# Nanobody variants against a bacterial nucleotidyltransferase domain protein

The target is a bacterial polymerase beta nucleotidyltransferase domain-containing protein, possibly one domain of it: MVKAEIESVVKRYISVLKETGFTIDHAYIYGSCARGDNSSDSDIDIMLVSDMFDTDDDGILSSPWLYTVKVDHRIEPVAVGSRRFKSDTGSPLIEIVKKEGVKIM

Starting nanobody, numbered sequentially along the chain: DVQLQESGGGLVQAGGSLRLSCAASGSIDDIFAMGWWRQAPGKEREFVARILDKSNILLADSVKGRFTISIDSAENTLALQMNRLKPEDTAVYYCFAFDDDIYWGQGTQVTVSS

This is the structural model for those sequences.
């Protein structure tokens, strides 16, 4: 369902994050790009899951967003800790991603 | 193109300190991130520390509380202050810089004897 161009952009984004020190355990595309009904102006919604995001440090949590200017401005990342992703039953976004997200990594 | 030159490595006893430096030259105005990876013999590269946009710092868990990363923008020099060194810190330390591409230095050896 994910268009090849979107998959390529997301894989490059994840590669850049890893090369600069992020540990990304899982990544999911969601929203219109996951359904394949995105337009050229659509955001590329990505959930990044990692133990490093099990933190209250806003600098760590926001840092994936800072890299979007170097890869693709359409990227809209959400950083989620691995513990919260597995066990948080109160987050509608996490539930949507688990149900409808496309695992890219 | 960005050229990186590391210095400050050497032999030190456990518990000691070293300060690594990395001087950047060339097309440096657009550098987005700088940092350090290290590689011990027979092991994969290990992330150490990175500074993003001169202020956003990420440290590996194994070095938190012992290592401090900083940048001197007047000299375009990245520094890694390494305190309370352990034999496990023995490795070649590589400076990197990221813009649109990633650039690497040649590495500097740090050896921590017990």
């Amino acid at each position: 369902m994910v268009k090849a161009e979107i998959e390529s952009v997301v894989k490059r984004y994840i590669s850049v994050l890893k090369e600069t020190g992020f540990t990304i355990d899982h990544a999911y595309i969601y929203g219109s790009c996951a359904r394949g009904d995105n337009s050229s102006d659509s955001d590329i919604d990505i959930m990044l899951v990692s133990d490093m995001f099990d933190t209250d440090d806003d600098g760590i949590l926001s840092s994936p967003w800072l890299y979007t200017v170097k890869v693709d401005h359409r990227i809209e990342p959400v950083a989620v800790g691995s513990r919260r992703f597995k066990s948080d039953t109160g987050s509608p976004l996490i539930e949507i991603v688990k149900k409808e997200g496309v695992k890219i990594m | 193109d960005v050229q990186l030159q590391e210095s400050g490595g050497g032999l030190v006893q456990a518990g000691g300190s070293l300060r690594l430096s990395c001087a950047a030259s060339g097309s440096i105005d657009d550098i987005f991130a700088m940092g350090w990876w290290r590689q011990a013999p027979g092991k994969e590269r290990e992330f150490v520390a990175r500074i993003l946009d001169k202020s956003n710092i990420l440290l590996a868990d194994s070095v938190k509380g012992r290592f401090t990363i900083s940048i001197d923008s007047a000299e375009n020099t990245l520094a890694l202050q390494m305190n309370r060194l352990k034999p496990e810190d023995t490795a070649v330390y590589y400076c990197f810089a990221f813009d649109d591409d990633i650039y690497w230095g040649q590495g500097t050896q740090v050896t921590v004897s017990s």

All structures and binding effects here are model predictions, and experiments might show something different.

## CDR2 and CDR3 along the target's G59 to K70

The first swap is L52D in the binder's CDR2, where the leucine packs against the target's L66 and Y67. The variant is predicted to bind more weakly than the starting design. The aspartate only grazes those residues, and the binder's N56 loses its hydrogen bond to the target's G59 backbone. New contacts from the binder's R50 and K54 do not compensate, probably because a charged group suits this nonpolar patch poorly.

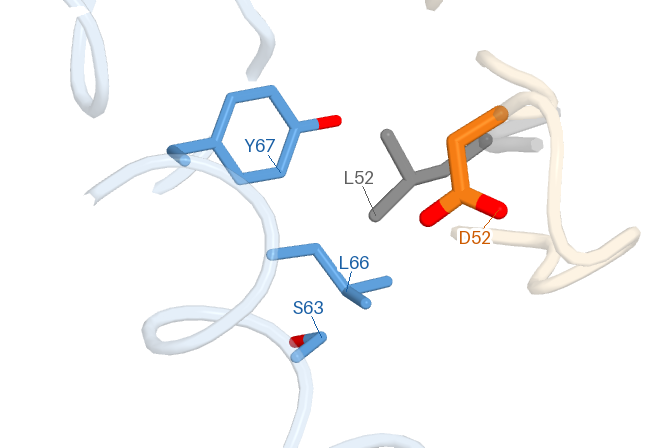
L52D beside the target's S63, L66 and Y67, with the old side chain gray, the new one orange and target residues blue. Only one of the repeated predictions is pictured each time, with dashes for its possible hydrogen bonds; the description keeps to bonds found in a majority of the models.

In CDR3, D99T replaces an aspartate that only brushes the target's K70. The swap is predicted to be tolerated, and the starting design remains the current lead. Threonine stays just as peripheral. The binder's neighboring D100 loses its salt bridge to K70, with no evident cost.

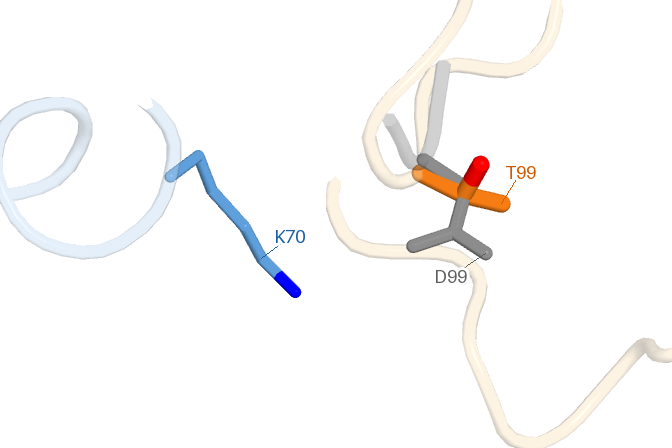
D99T near the target's K70.

N56I changes the CDR2 asparagine that hydrogen-bonds to the backbone of the target's G59. This is predicted to be advantageous, and the variant becomes the current lead. Isoleucine packs against G59, while the binder's L52 gains contact with the target's S63. Glycine leaves the helix surface open, so nonpolar packing there may be worth more than a hydrogen bond that competes with water.

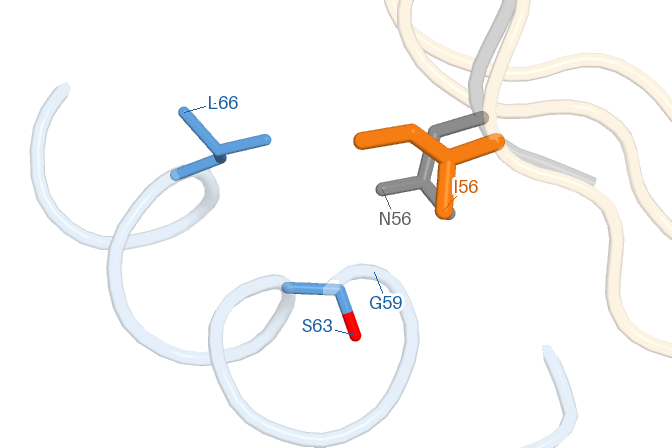
N56I with the target's G59, S63 and L66.

With I56 in place, L52D removes a leucine that now touches the target's S63, L66 and Y67. Predicted binding is weaker than for the current lead. The aspartate hardly reaches L66 and Y67, and a salt bridge from the binder's D99 to the target's K70, present in this lead, disappears. The binder's R50 gains contacts with the target's T20, F22 and Y67, but these apparently cannot replace the leucine's packing.

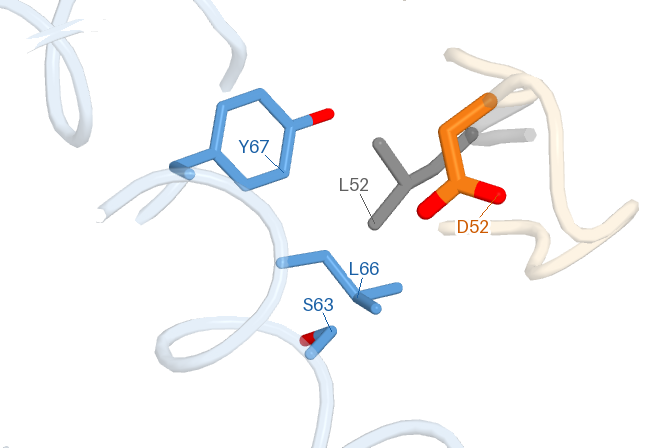
L52D in the I56 background, with the target's S63, L66 and Y67.

D99E lengthens the binder side chain that forms that salt bridge with the target's K70. The variant is predicted to bind more tightly and takes over as the current lead, carrying I56 and E99. Glutamate makes the same bridge, so the contacts alone do not explain the gain. Its extra methylene may let the charges meet with less strain.

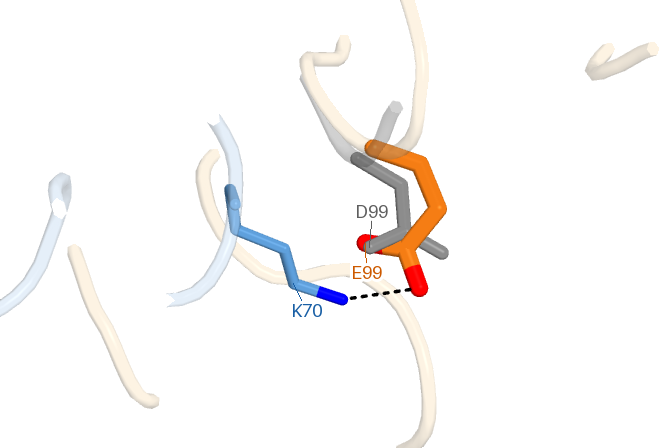
D99E and the target's K70.

L52D is next applied to this lead, whose leucine still rests on the target's S63, L66 and Y67. The swap is predicted to be severely damaging. Aspartate again makes little contact, the binder's R50 picks up the same extra contacts, and its E99 loses the bridge to the target's K70. Losses in each background suggest that this patch resists a short, charged side chain, though they do not show why this one is larger.

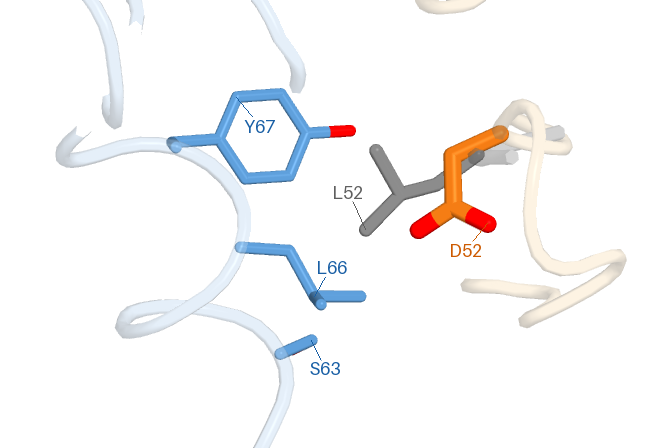
L52D in the I56 and E99 background, with the target's S63, L66 and Y67.

## CDR1 and CDR2 around the target's Y67 and T20

F32Q replaces a CDR1 ring that lies against the target's L66, Y67 and K70. Predicted binding is about the same, and the current lead stays. Glutamine keeps the packing on Y67 and K70 and hydrogen-bonds to the L66 backbone, while the binder's D30 and A33 gain contacts with K70 and Y67, respectively. These gains may offset the loss of the binder's E99 salt bridge and of its F98 contact with the target's T20.

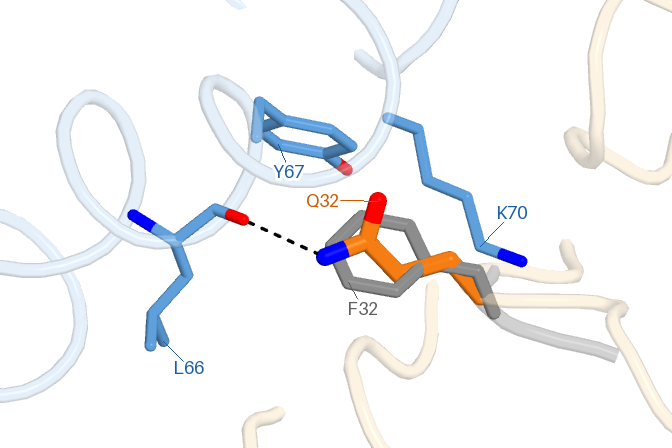
F32Q against the target's L66, Y67 and K70.

The binder's R50, in CDR2, packs on the target's T20, and R50I makes it shorter and uncharged. The variant is predicted to bind far more weakly. No reliable bound arrangement emerges, so there are no new contacts to interpret. Arginine hydrogen-bonds to the target's Y67 or T20 backbone in several other models, which hints that its reach and polar tip matter.

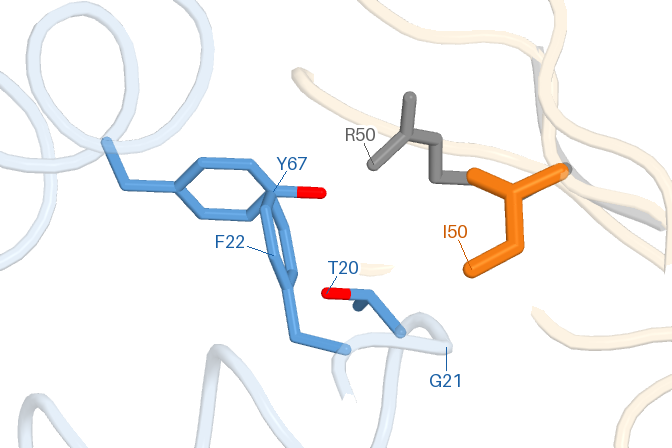
R50I laid onto the earlier design's pose, with the target's T20, G21, F22 and Y67.

L52I moves the branch point of the binder side chain that covers the target's S63, L66 and Y67. It is predicted to be tolerated and is not carried forward. Isoleucine holds L66 and Y67 but leaves S63, and the binder's I56 slips off the target's G59. Keeping nonpolar contact with L66 and Y67 seems sufficient, even with a different shape.

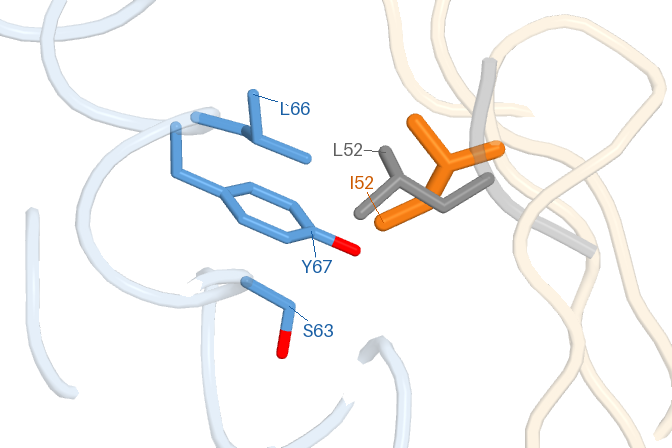
L52I with the target's S63, L66 and Y67.

## CDR3 and CDR2 across the target's helices and G21 loop

F98R replaces a CDR3 ring that spans the target's V16, T20, Y67 and K70. The prediction is for much weaker binding. Arginine retains V16 and T20 and forms a salt bridge with the target's E19, but abandons Y67 and K70. The binder's F32 and L52 also lose some packing, and its E99 loses the salt bridge. The ring probably ties both helices into one nonpolar contact, which an ion pair on one side cannot do.

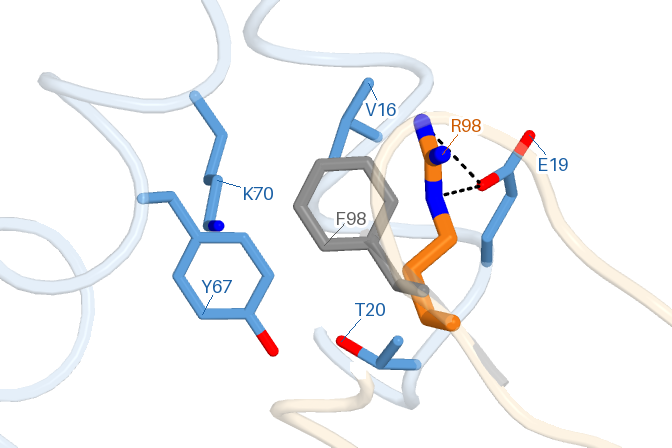
F98R among the target's V16, E19, T20, Y67 and K70.

L58F enlarges the CDR2 residue that sits against the target's G21 and M52. This swap is predicted to be strongly damaging. The ring keeps M52 and reaches the target's I60 but leaves G21. The binder's R50 gains a hydrogen bond to the target's T20 backbone, and the distant E99 salt bridge breaks. A rigid ring may fit poorly here and shift the binder, although the contacts do not fully account for so large a loss.

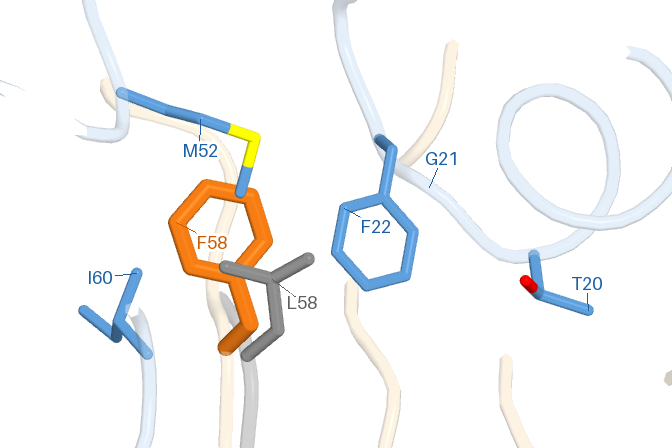
L58F with the target's T20, G21, F22, M52 and I60.

L52T puts a small, polar residue in place of the binder leucine on the target's S63, L66 and Y67. Predicted binding is essentially unchanged, so the current lead keeps leucine. Threonine packs on Y67 and hydrogen-bonds to it, and the binder's R50 gains contacts with the target's T20, F22 and Y67. The binder's L58 leaves the target's G21, and its D100 leaves the target's R12. Since a small neutral residue is accepted, aspartate's problem is more likely its charge than its size.

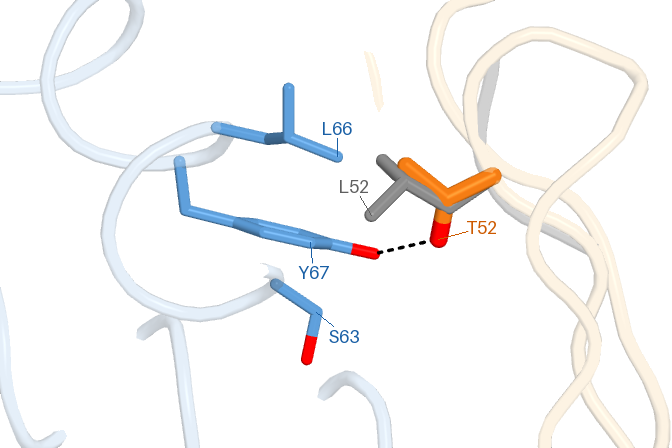
L52T beside the target's S63, L66 and Y67.

D100N removes the charge from a CDR3 residue that makes a backbone hydrogen bond with the target's R12. The variant is predicted to bind more weakly. That hydrogen bond survives, but the binder's E99 loses its bridge to the target's K70. Tolerated variants can lose this bridge too, so it is an incomplete explanation. Negative charge near the target's basic R12 and K70 may help more generally.

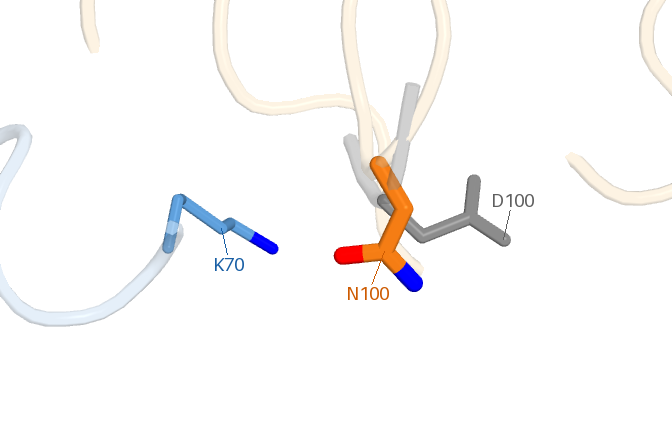
D100N near the target's K70.

At the base of CDR3, F96R replaces a phenylalanine that packs on the target's T20. The swap is predicted to be highly damaging, and the complex cannot be modelled with confidence. A plausible reason is that it places a charge in the largely nonpolar cluster that the binder forms around T20.

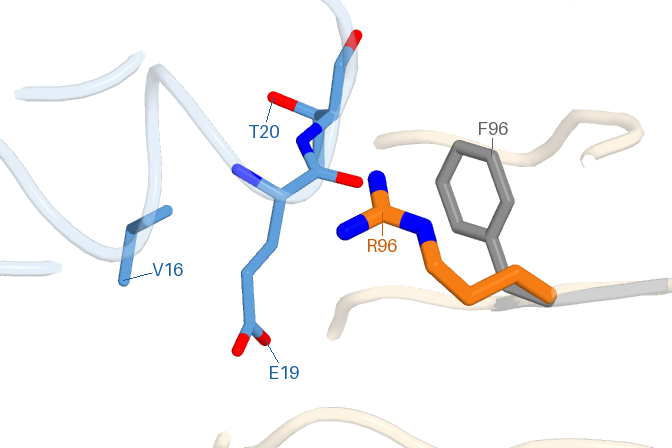
F96R laid onto the earlier design's pose, with the target's V16, E19 and T20.

## The binder's loops facing the target's E19, T20 and Y67

F32I trades the CDR1 ring on the target's L66, Y67 and K70 for a branched aliphatic side chain. It is predicted to be tolerated, leaving the current lead in place. Isoleucine keeps Y67 and K70 but loses L66. The binder's D30 gains a backbone hydrogen bond with K70 as the E99 bridge drops out. Together with glutamine, this suggests that position 32 needs to cover Y67 and K70 but need not be aromatic.

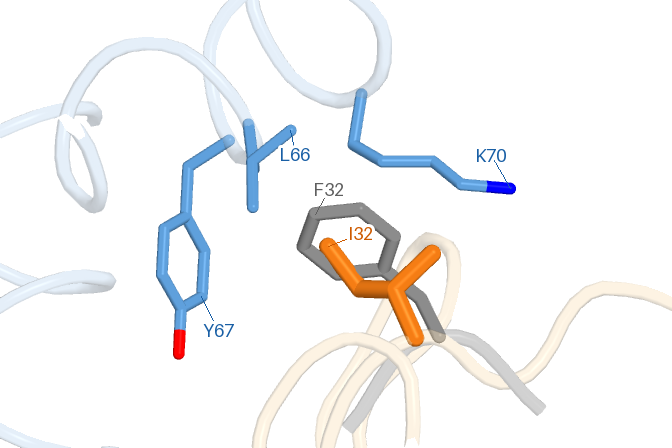
F32I against the target's L66, Y67 and K70.

R50L puts leucine in place of the binder arginine that rests on the target's T20. Predicted binding is far weaker, and the model finds no convincing placement for the binder. Leucine and isoleucine branch differently yet fare alike, which points to the loss of arginine's length, charge or hydrogen bonding as the likely cause.

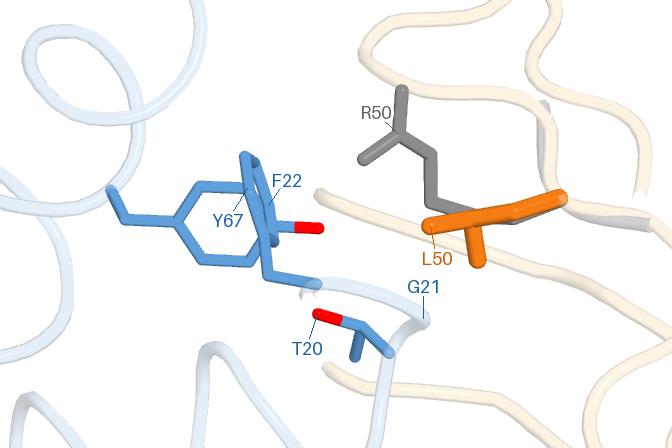
R50L laid onto the earlier design's pose, with the target's T20, G21, F22 and Y67.

I102L reshapes the CDR3 side chain that packs against the target's E19. The swap is predicted to be neutral and is not kept. Leucine makes the same contact, suggesting that either isomer can cover the nonpolar stem of the glutamate.

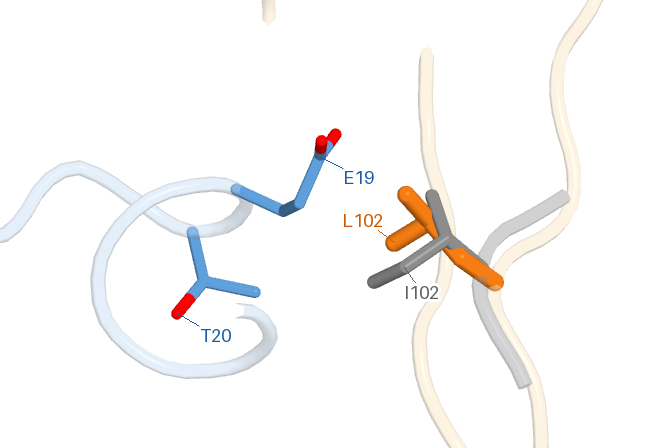
I102L with the target's E19 and T20.

In CDR1, A33W greatly enlarges an alanine that only skims the target's Y67. The variant is predicted to bind much more weakly, with no trustworthy model of the complex. Tryptophan probably has too little room, whether against the target or within the binder, so alanine's slight contact need not mean there is space to fill.

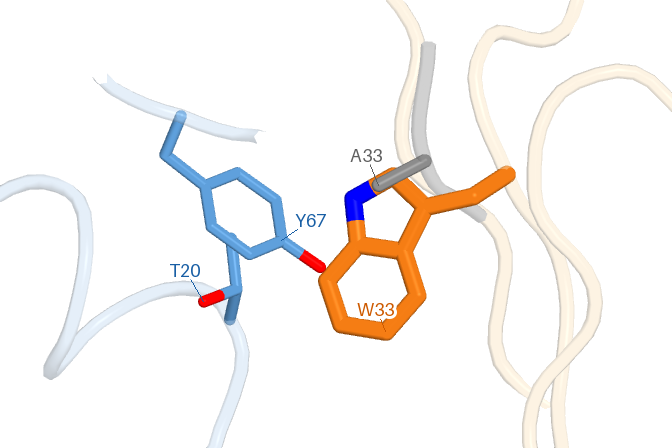
A33W laid onto the earlier design's pose, with the target's T20 and Y67.

## The whole interface

The best design carries N56I and D99E. It is predicted to bind more tightly than the start, and its interface is modelled with confidence.

Final sequence: DVQLQESGGGLVQAGGSLRLSCAASGSIDDIFAMGWWRQAPGKEREFVARILDKSIILLADSVKGRFTISIDSAENTLALQMNRLKPEDTAVYYCFAFEDDIYWGQGTQVTVSS

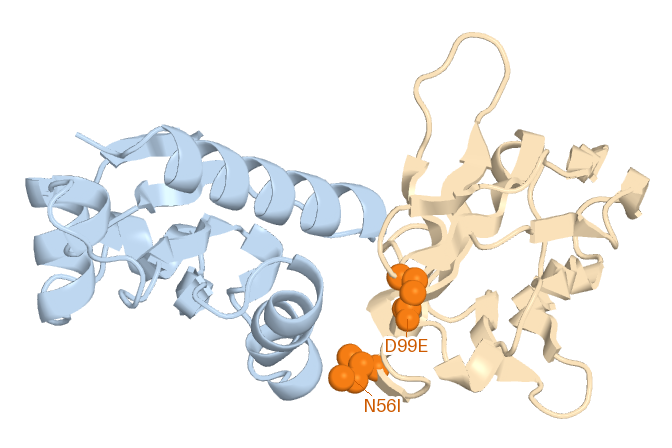
The final complex, with the target pale blue, the binder pale orange and the side chains that differ from the start as orange spheres.

## What this target wants from a binder

The predictions favor a largely nonpolar surface covering the target's T20 and Y67. The binder's F96 and F98 appear to carry this center, together with R50. Keep the phenylalanines rather than arginine at 96 and 98, and keep arginine rather than a branched aliphatic residue at 50. The framework residues W37 and F47 also contact the target's E19 to G21, but are not varied here.

Along the target's G59 to Y67, the models favor isoleucine at binder position 56 and an uncharged residue at 52, where leucine, isoleucine and threonine perform similarly. Position 32 accepts phenylalanine, glutamine or isoleucine, and position 102 accepts isoleucine or leucine. Near the target's R12 and K70, the preference is for an acidic CDR3, with glutamate at 99 and aspartate at 100.

The predictions argue against aspartate at binder position 52, and against adding bulk with phenylalanine at 58 or tryptophan at 33. They also give no support to trading central packing for a new salt bridge.